The target was a bacterial protein containing a NifU C-terminal domain, from the NIF system of FeS cluster assembly.

Target sequence: MINEIEEILDEIRPYMRLHSGGVEVVEVDECCGIVKVRLAGACASCPLAEITLKGLVETVIKERAEWVKEVIAVKDICE

Starting nanobody (both chains are numbered sequentially, without an antibody numbering scheme): QVQLVESGGGLVQPGRSLRLSCAASGYSSSYSLWAWYRQAPGKQRELVASILSYGNAAYADSVKGRFTISRDNGKNTVYLQMNSLKPEDTAVYYCNVEPRSYWGQGTQVTVSS

Predicted starting complex, target first:
């Protein structure tokens, strides 16, 4: 399940890197259909880019992993 | 159902400019991201530029300062303005949108004296 989500995210990571950002999987709760991700890099320094990239991540995960009901984005507060 | 059509390619001399267009037709939808890729003979396809739905743009280092990506949401069209063209820019240029990963058929750009 985490590997499935990582494979899905690998398809969009080139775009995130171009925009000086990244994404990591924080938690997968298969029971409740919840995936938590963390947006990293310059995504946190540009609110509009963060909103757009969060939306892209959420949409791609939900479309390709049908068991996922909710994607939660947490901020990168740790180094 | 969705078609992306690139146009604006051609043969130009080094130092000149071209403007590529990519228009989406068929089913209309909001995309989070538009991108331009290019592929030269014998090379891997590379991401050149990307623009987010709110207008944030990013570029590969090889084209920064020379290429500009822009979009016209009213026309469902994205553009790539290519200035100061070099022979190394010779490639087939492809338009791409996400999240649904639609691709155009490509337009040839040739920069040669």
């Amino acid at each position: 399940m985490i590997n499935e989500i990582e494979e899905i995210l690998d398809e969009i990571r080139p775009y995130m890197r171009l925009h000086s950002g990244g994404v990591e999987v924080v938690e997968v709760d298969e029971c409740c259909g919840i995936v938590k991700v963390r947006l990293a890099g310059a995504c946190a320094s540009c609110p509009l880019a963060e909103i757009t990239l969060k939306g892209l991540v959420e949409t791609v995960i939900k479309e390709r992993a049908e068991w996922v009901k909710e994607v939660i984005a947490v901020k990168d507060i740790c180094e | 159902q969705v078609q992306l059509v690139e146009s604006g390619g051609g043969l130009v001399q080094p130092g000149r400019s071209l403007r590529l267009s990519c228009a989406a037709s068929g089913y209309s939808s909001s995309y989070s991201l538009w991108a331009w890729y290019r592929q030269a003979p014998g090379k891997q396809r590379e991401l050149v530029a990307s623009i987010l739905s709110y207008g944030n743009a990013a570029y590969a280092d090889s084209v920064k300062g020379r290429f500009t990506i822009s979009r016209d949401n009213g026309k469902n069209t994205v553009y790539l303005q290519m200035n100061s063209l070099k022979p190394e820019d010779t490639a087939v240029y492809y338009c791409n949108v996400e999240p649904r990963s639609y691709w155009g058929q490509g337009t040839q750009v040739t920069v040669s004296s």

All structures were computer models, and the effects on binding were predicted from them rather than measured.

Round 1 made the swap Ser50Lys in the nanobody's CDR2, and the variant was expected to be a much weaker binder than the starting design, which remained the reference. Ser50 had rested against the target's His19 and formed a hydrogen bond with it. With lysine in its place, the nanobody could not be positioned reliably on the target. A serine hydroxyl lies close to the backbone and suits a partner at short range, so the long, charged lysine probably had too little room.

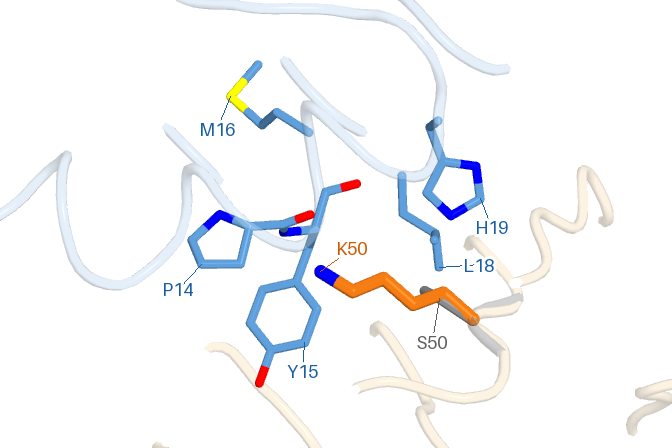
Ser50Lys is laid onto the earlier pose near the target's Tyr15, Leu18 and His19, with the old side chain gray, the new one orange and target residues blue. Dashes in these pictures mark polar contacts in a single prediction; the description keeps to bonds found in a majority of the models.

Round 2 combined Leu33Ala in CDR1 with Tyr54Arg and Asn56Tyr in CDR2. The result was expected to be a weaker binder and was set aside. In the reference, Leu33 lay against the target's Tyr15 and Tyr54 against its Leu48, while Asn56 only skirted the surface. The variant gave no dependable model of the complex. Shortening the leucine and replacing a ring with a charged chain could each have cost nonpolar contact, but the three effects could not be separated.

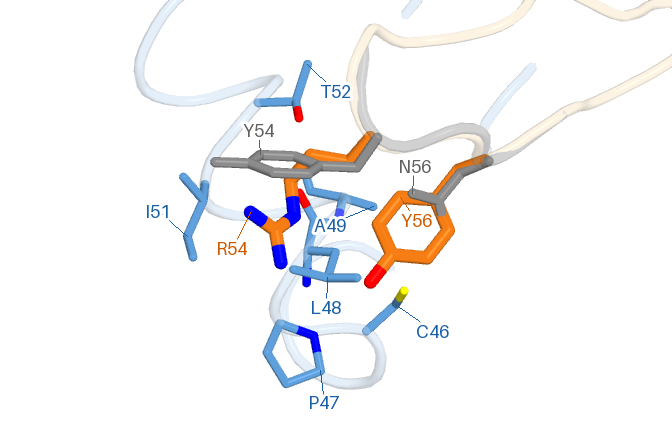
Asn56Tyr and Tyr54Arg are laid onto the earlier pose beside the target's Cys46, Leu48, Ala49 and Thr52.

In round 3, Leu33Phe, Leu52Arg and the CDR3 swap Arg100Tyr produced what was expected to be a far weaker binder, so the reference stood. Again the binding arrangement was uncertain. Leu52 had nestled among the target's His19, Ala49, Thr52 and Leu53, a largely nonpolar setting with little to offer an arginine. Tyrosine at 100 could not replace the salt bridge to the target's Glu63, and phenylalanine at 33 brought a rigid ring toward the target's Tyr15. Any of these might have contributed.

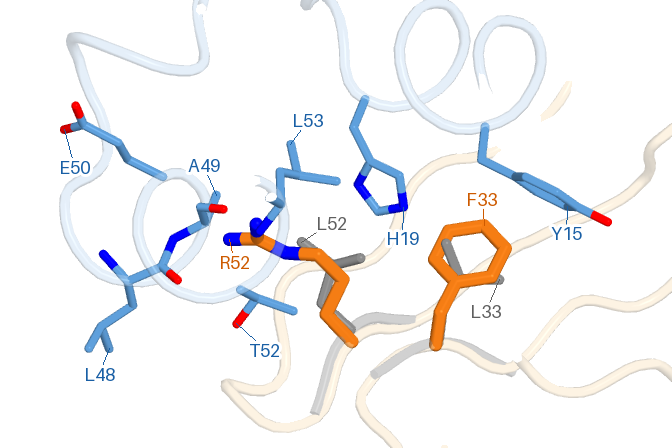
Leu52Arg and Leu33Phe are laid onto the earlier pose near the target's Tyr15, His19, Ala49, Thr52 and Leu53.

Round 4 introduced Ala35Pro, Tyr59Leu and Pro99Gly. Expected to be a weaker binder, this variant was also dropped. Proline at 35 still met the target's Tyr15, and position 59 remained peripheral. In CDR3, Pro99 had covered the target's Leu56 and Thr59 and made a backbone hydrogen bond to its Arg64, whereas glycine hardly reached the surface. The nanobody's Asn96 and Glu98 also lost their hydrogen bonds to the target's Tyr15. A looser CDR3 was one plausible cause, though a proline within the strand at 35 may have hurt too.

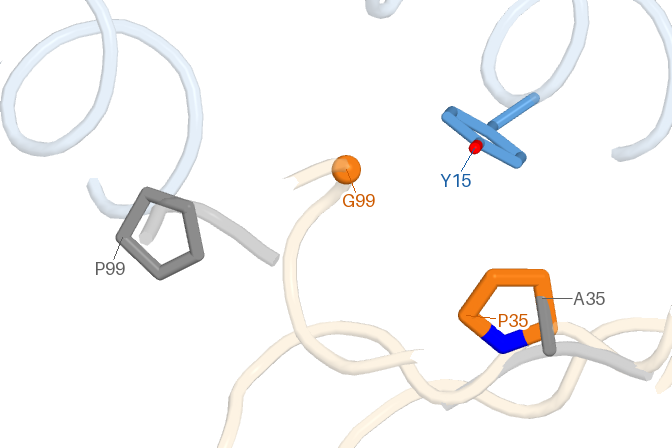
Pro99Gly and Ala35Pro are shown with the target's Tyr15, with the old binder laid onto the new pose.

Round 5 tested Pro99Tyr alone. It too was expected to be a weaker binder than the reference and was not kept. The new ring lay against the target's Ile12 and Tyr15, giving up the proline's contacts with Leu56, Thr59 and Arg64. The nanobody's Glu98 shifted onto the target's Leu56, and both it and Asn96 lost their hydrogen bonds to the target's Tyr15. The ring apparently found a place only by rearranging the loop.

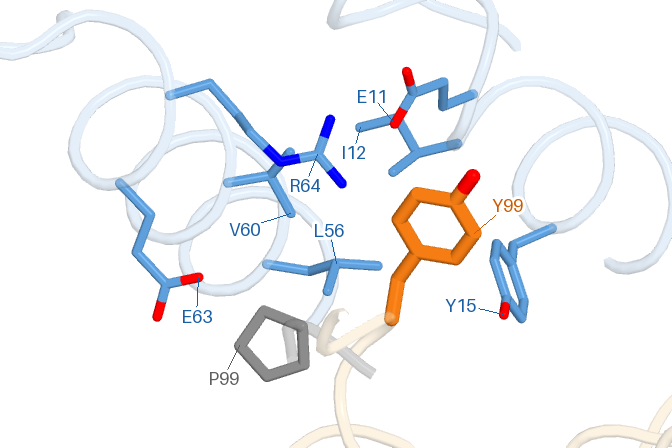
Pro99Tyr is shown among the target's Ile12, Tyr15, Leu56, Val60 and Arg64.

Round 6 paired Leu52Arg with Ser53Met, and a much weaker binder was expected, leaving the reference unchanged. No trustworthy pose emerged. The pair removed both the leucine's close fit and a hydrogen bond from Ser53 to the target's Thr52. Because Leu52Arg had also featured in round 3, burial of its charge was the likelier problem, although the methionine's share was unknown.

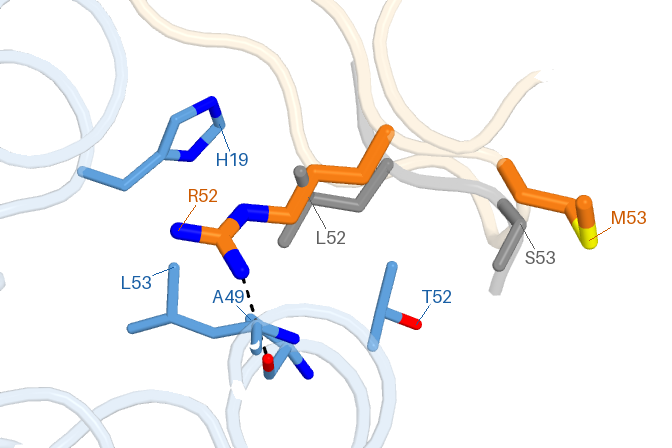
Leu52Arg and Ser53Met are shown beside the target's His19, Ala49, Thr52 and Leu53.

Round 7 brought Asn56Glu and Tyr59Asn into CDR2. This design was expected to be a stronger binder, and it became the reference. Both positions were at the rim, where Glu56 just grazed the target's His19 and Asn59 its Leu18. Elsewhere, the nanobody's Tyr54 gained contact with the target's Ala49, but Leu52 drew away from the target's Thr52, and Glu98 lost a salt bridge to the target's Arg64. Polar side chains generally suit exposed positions, yet these contacts did not clearly account for the gain.

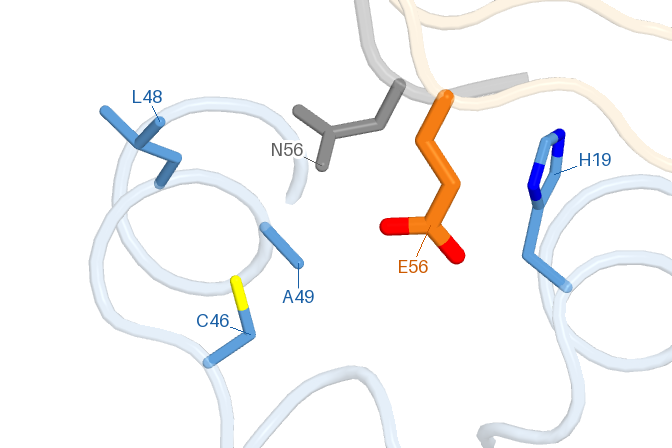
Asn56Glu is shown near the target's His19, Cys46, Leu48 and Ala49.

Round 8 applied Ser32Leu, Leu52His and Asn59Val to the new reference. The variant was expected to be a far weaker binder and went no further. Ser32 had touched the target's Leu56, Leu52 had lain against its His19, and Asn59 had made little contact. None of the replacements could be placed with confidence. Suspicion again fell on putting a polar side chain at 52, though two other swaps accompanied it.

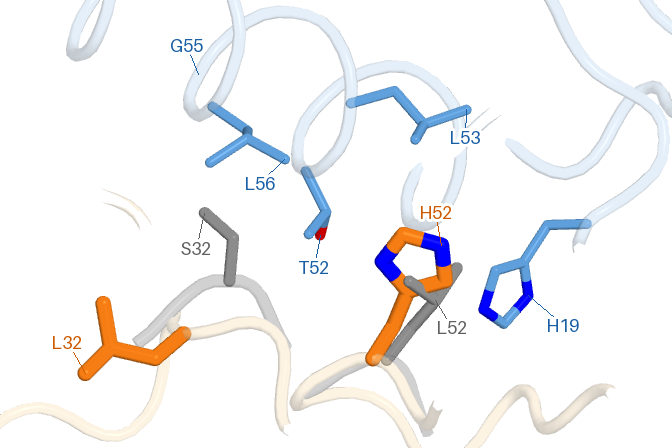
Leu52His and Ser32Leu are shown with the target's His19, Thr52, Leu53, Gly55 and Leu56.

The single swap of round 9, Pro99His, was expected to give a weaker binder, and the reference was retained. Histidine formed hydrogen bonds to the target's Glu11 and Tyr15 and touched its Ile12 and Val60, but left the Leu56 and Thr59 that proline had covered. Farther away, the nanobody's Ala35 lost contact with the target's Tyr15, and Tyr54 with the target's Ala49 and Thr52. As with tyrosine, a ring at 99 seemed to disturb the wider fit, and new hydrogen bonds did not make up for it.

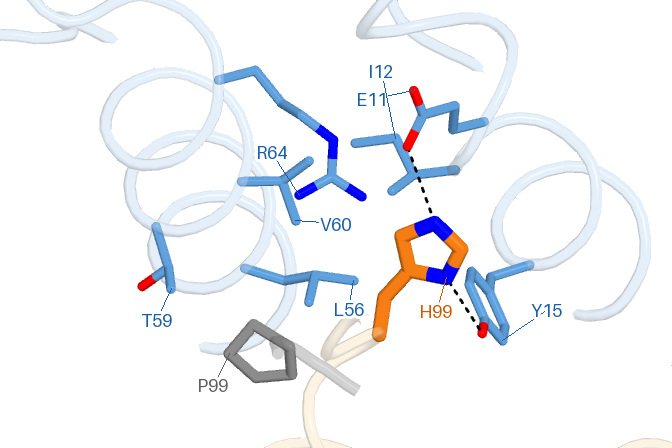
Pro99His is shown among the target's Glu11, Ile12, Tyr15, Leu56 and Val60.

Round 10 changed CDR2 with Ser53Thr, Tyr54Asn and Ala57Val. The outcome was expected to be a weaker binder, so none was adopted. Positions 53 and 57 made only glancing contact before and after. Tyr54, however, had spread across the target's Leu48, Ala49 and Thr52, and asparagine reached only Leu48. The loss of that broad aromatic face was the most visible explanation.

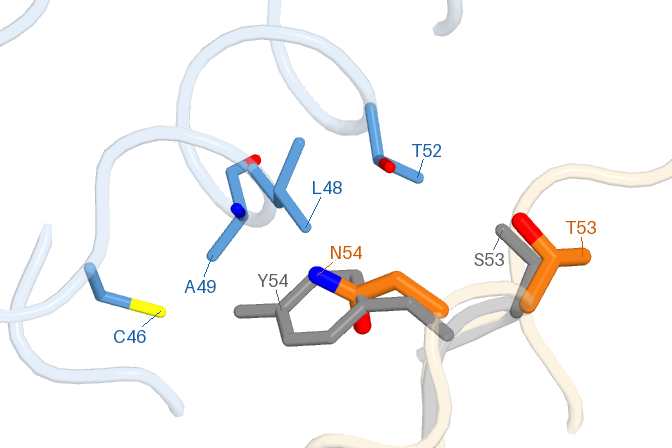
Tyr54Asn and Ser53Thr are shown beside the target's Leu48, Ala49 and Thr52.

With Leu33Gln and Ser50Arg, the round 11 variant was expected to be a much weaker binder and was discarded. Its position on the target could not be established. Glutamine put a polar amide where leucine had met the target's Tyr15, and arginine replaced the serine that hydrogen-bonded to the target's His19. The result echoed Ser50Lys and was consistent with a site too confined for a long, positive side chain.

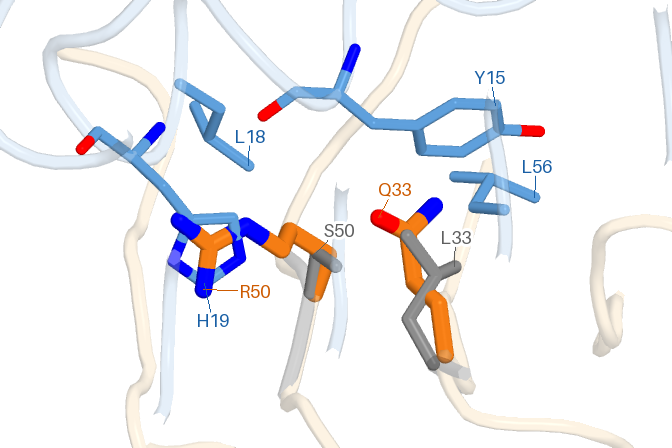
Ser50Arg and Leu33Gln are laid onto the earlier pose near the target's Tyr15, Leu18, His19 and Leu56.

Round 12 combined Ser32His, Pro99Val and Ser101Leu. Together they were expected to make a stronger binder, and all three entered the reference. His32 extended across the target's Thr52, Gly55 and Leu56, where serine had reached only Leu56; a glycine in a helix leaves room for a ring to lie close. Val99 fitted among the target's Glu11, Tyr15, Leu56 and Val60, with a backbone hydrogen bond to Arg64. Leu101 lay against the target's Arg64, where serine had made no lasting contact.

The nanobody's Leu33 and Glu98 also closed onto the target's Leu56. Asn96 and Glu98 lost their hydrogen bonds to the target's Tyr15, as in rounds 4 and 5, so those bonds appeared dispensable when enough packing replaced them. No single swap could be credited with the gain.

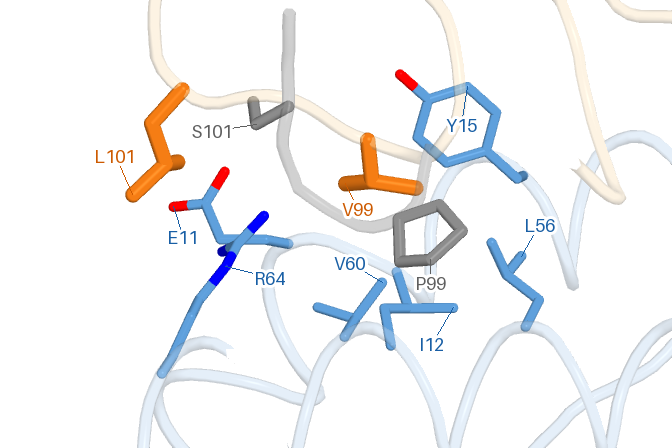
Pro99Val and Ser101Leu are shown near the target's Glu11, Tyr15, Leu56, Val60 and Arg64, with the old binder laid onto the new pose.

Round 13 tried His32Met with Leu101Glu. A far weaker binder was expected, and the reference kept its histidine and leucine. Methionine touched the same three target residues as histidine had. Glu101 formed a salt bridge with the target's Arg64 but also came close to its Glu11. Repulsion between the two carboxylates, along with the cost of shedding water, may have outweighed the salt bridge, although the methionine could also have contributed.

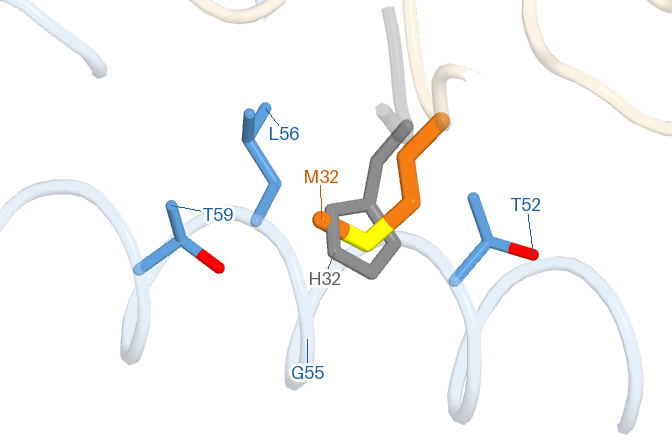
His32Met is shown against the target's Thr52, Gly55, Leu56 and Thr59.

In round 14, Tyr54His and Val99Ile gave a variant that was expected to be a weaker binder and was not carried forward. The contacts changed little. His54 still lay on the target's Leu48 and Ala49 and now hydrogen-bonded to its Thr52. Ile99 kept most of valine's partners, exchanging the target's Glu11 for Ile12. A smaller ring at 54 or crowding at 99 might have mattered, but the models showed no obvious cause.

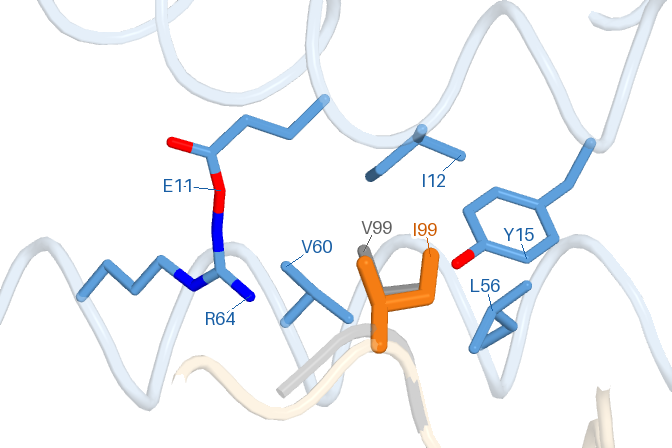
Val99Ile is shown among the target's Glu11, Ile12, Tyr15, Leu56, Val60 and Arg64.

Round 15 made only Ser53Leu. The variant was expected to be a stronger binder and took over as the reference. By this stage Ser53 scarcely met the target's Thr52, whereas leucine settled against it. The nanobody's Leu52 also regained contact with the target's Ala49, although Tyr54 withdrew from the target's Ala49 and Thr52. Threonine offers a methyl group as well as a hydroxyl, and leucine probably had the reach to use that nonpolar surface.

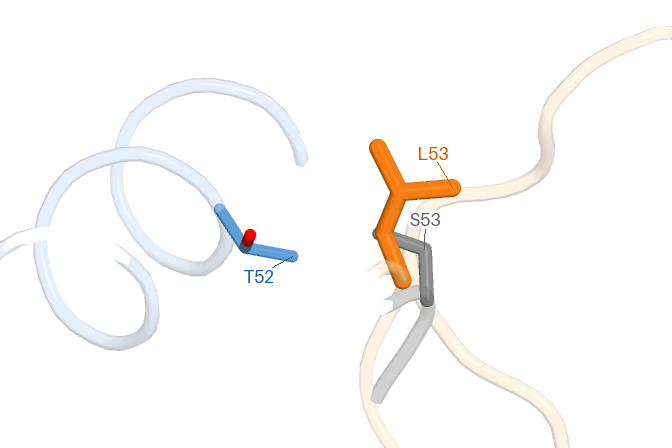
Ser53Leu is shown beside the target's Thr52.

Round 16 introduced Leu33Tyr, Ile51Val and Val99Gln. Compared with the reference, which stayed in place, this was expected to be a much weaker binder. Tyr33 kept the leucine's contacts with the target's Tyr15 and Leu56, and position 51 remained marginal. Gln99 lost valine's packing and its backbone hydrogen bond, merely brushing the target's Glu11, Glu63 and Arg64. The nanobody's Leu101 also lost a contact with the target's Glu11. Vacating the nonpolar site at 99 was the likeliest source of the decline.

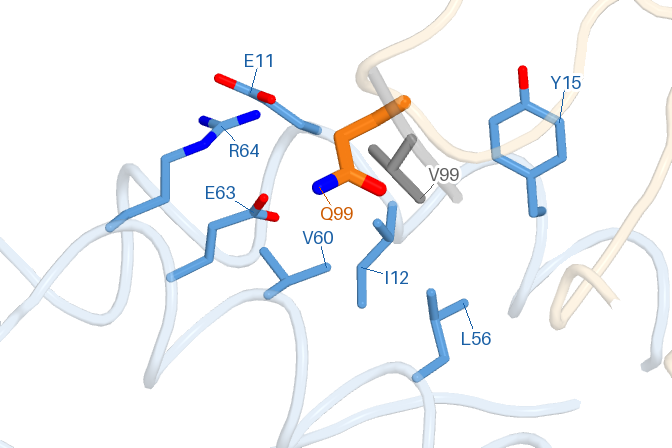
Val99Gln is shown near the target's Glu11, Tyr15, Leu56, Val60, Glu63 and Arg64.

Round 17 made the swaps Leu52Ile and Ala57Ile. The variant was expected to be a far weaker binder and was rejected. Ile52 still touched the target's His19 and Ala49 but no longer reached its Thr52 or Leu53, while Ile57 remained at the edge of the interface. Isoleucine branches closer to the backbone than leucine, so shape as well as hydrophobicity seemed to matter at 52, though an effect of Ile57 could not be excluded.

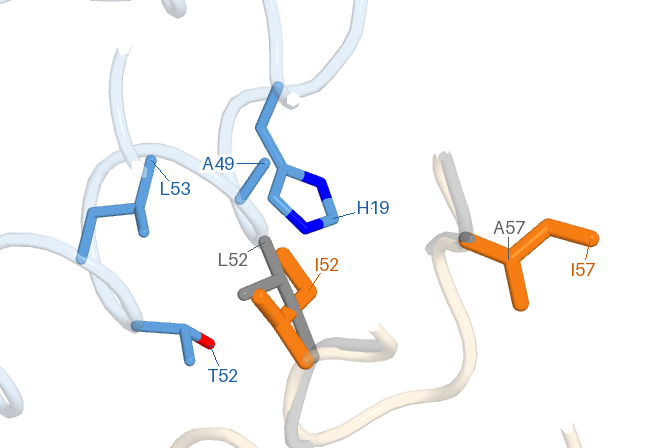
Leu52Ile and Ala57Ile are shown with the target's His19, Ala49, Thr52 and Leu53.

The best design overall was that of round 15, carrying Ser32His, Ser53Leu, Asn56Glu, Tyr59Asn, Pro99Val and Ser101Leu. It was expected to be a much stronger binder than the starting nanobody, with moderate confidence in its modelled interface.

Final sequence: QVQLVESGGGLVQPGRSLRLSCAASGYSSSYHLWAWYRQAPGKQRELVASILLYGEAANADSVKGRFTISRDNGKNTVYLQMNSLKPEDTAVYYCNVEVRLYWGQGTQVTVSS

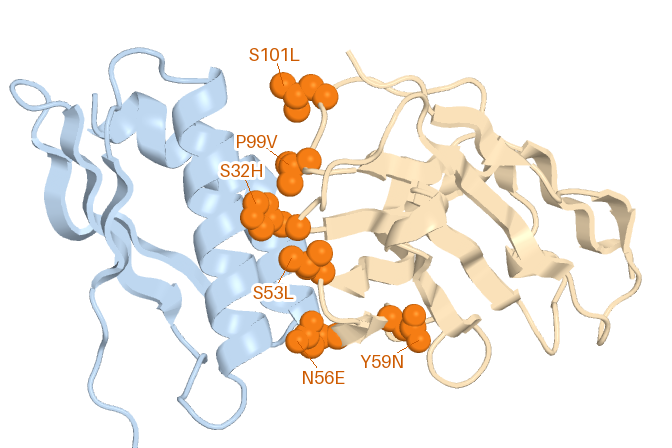
The whole final complex is shown with the target in pale blue, the binder in pale orange and the side chains that differ from the start as orange spheres.

The predictions favored close, mostly nonpolar coverage of the target's helices. The nanobody's Leu33, Ala35, Tyr37 and Leu47 surrounded the target's Tyr15, with Tyr37 supplying a hydrogen bond. At the target's His19, the preferred arrangement was a small hydrogen-bonding serine at 50 beside a leucine at 52. Leu53 covered the target's Thr52, and an aromatic Tyr54 covered its Leu48. Around the target's Leu56, the favored combination was His32 with a compact, nonpolar Val99, joined by Leu101 against the target's Glu11 and Arg64. Charge was accommodated at the edges, where Arg100 paired with the target's Glu63 and Glu56 hydrogen-bonded to the backbone of the target's Ala49.

The predictions most directly disfavored lysine at 50 and tyrosine or histidine at 99. Evidence from combined swaps also argued against arginine at 50, replacing the leucines at 33 and 52, shrinking Tyr54, using glycine or glutamine at 99, and placing an acid at 101 near the target's Glu11.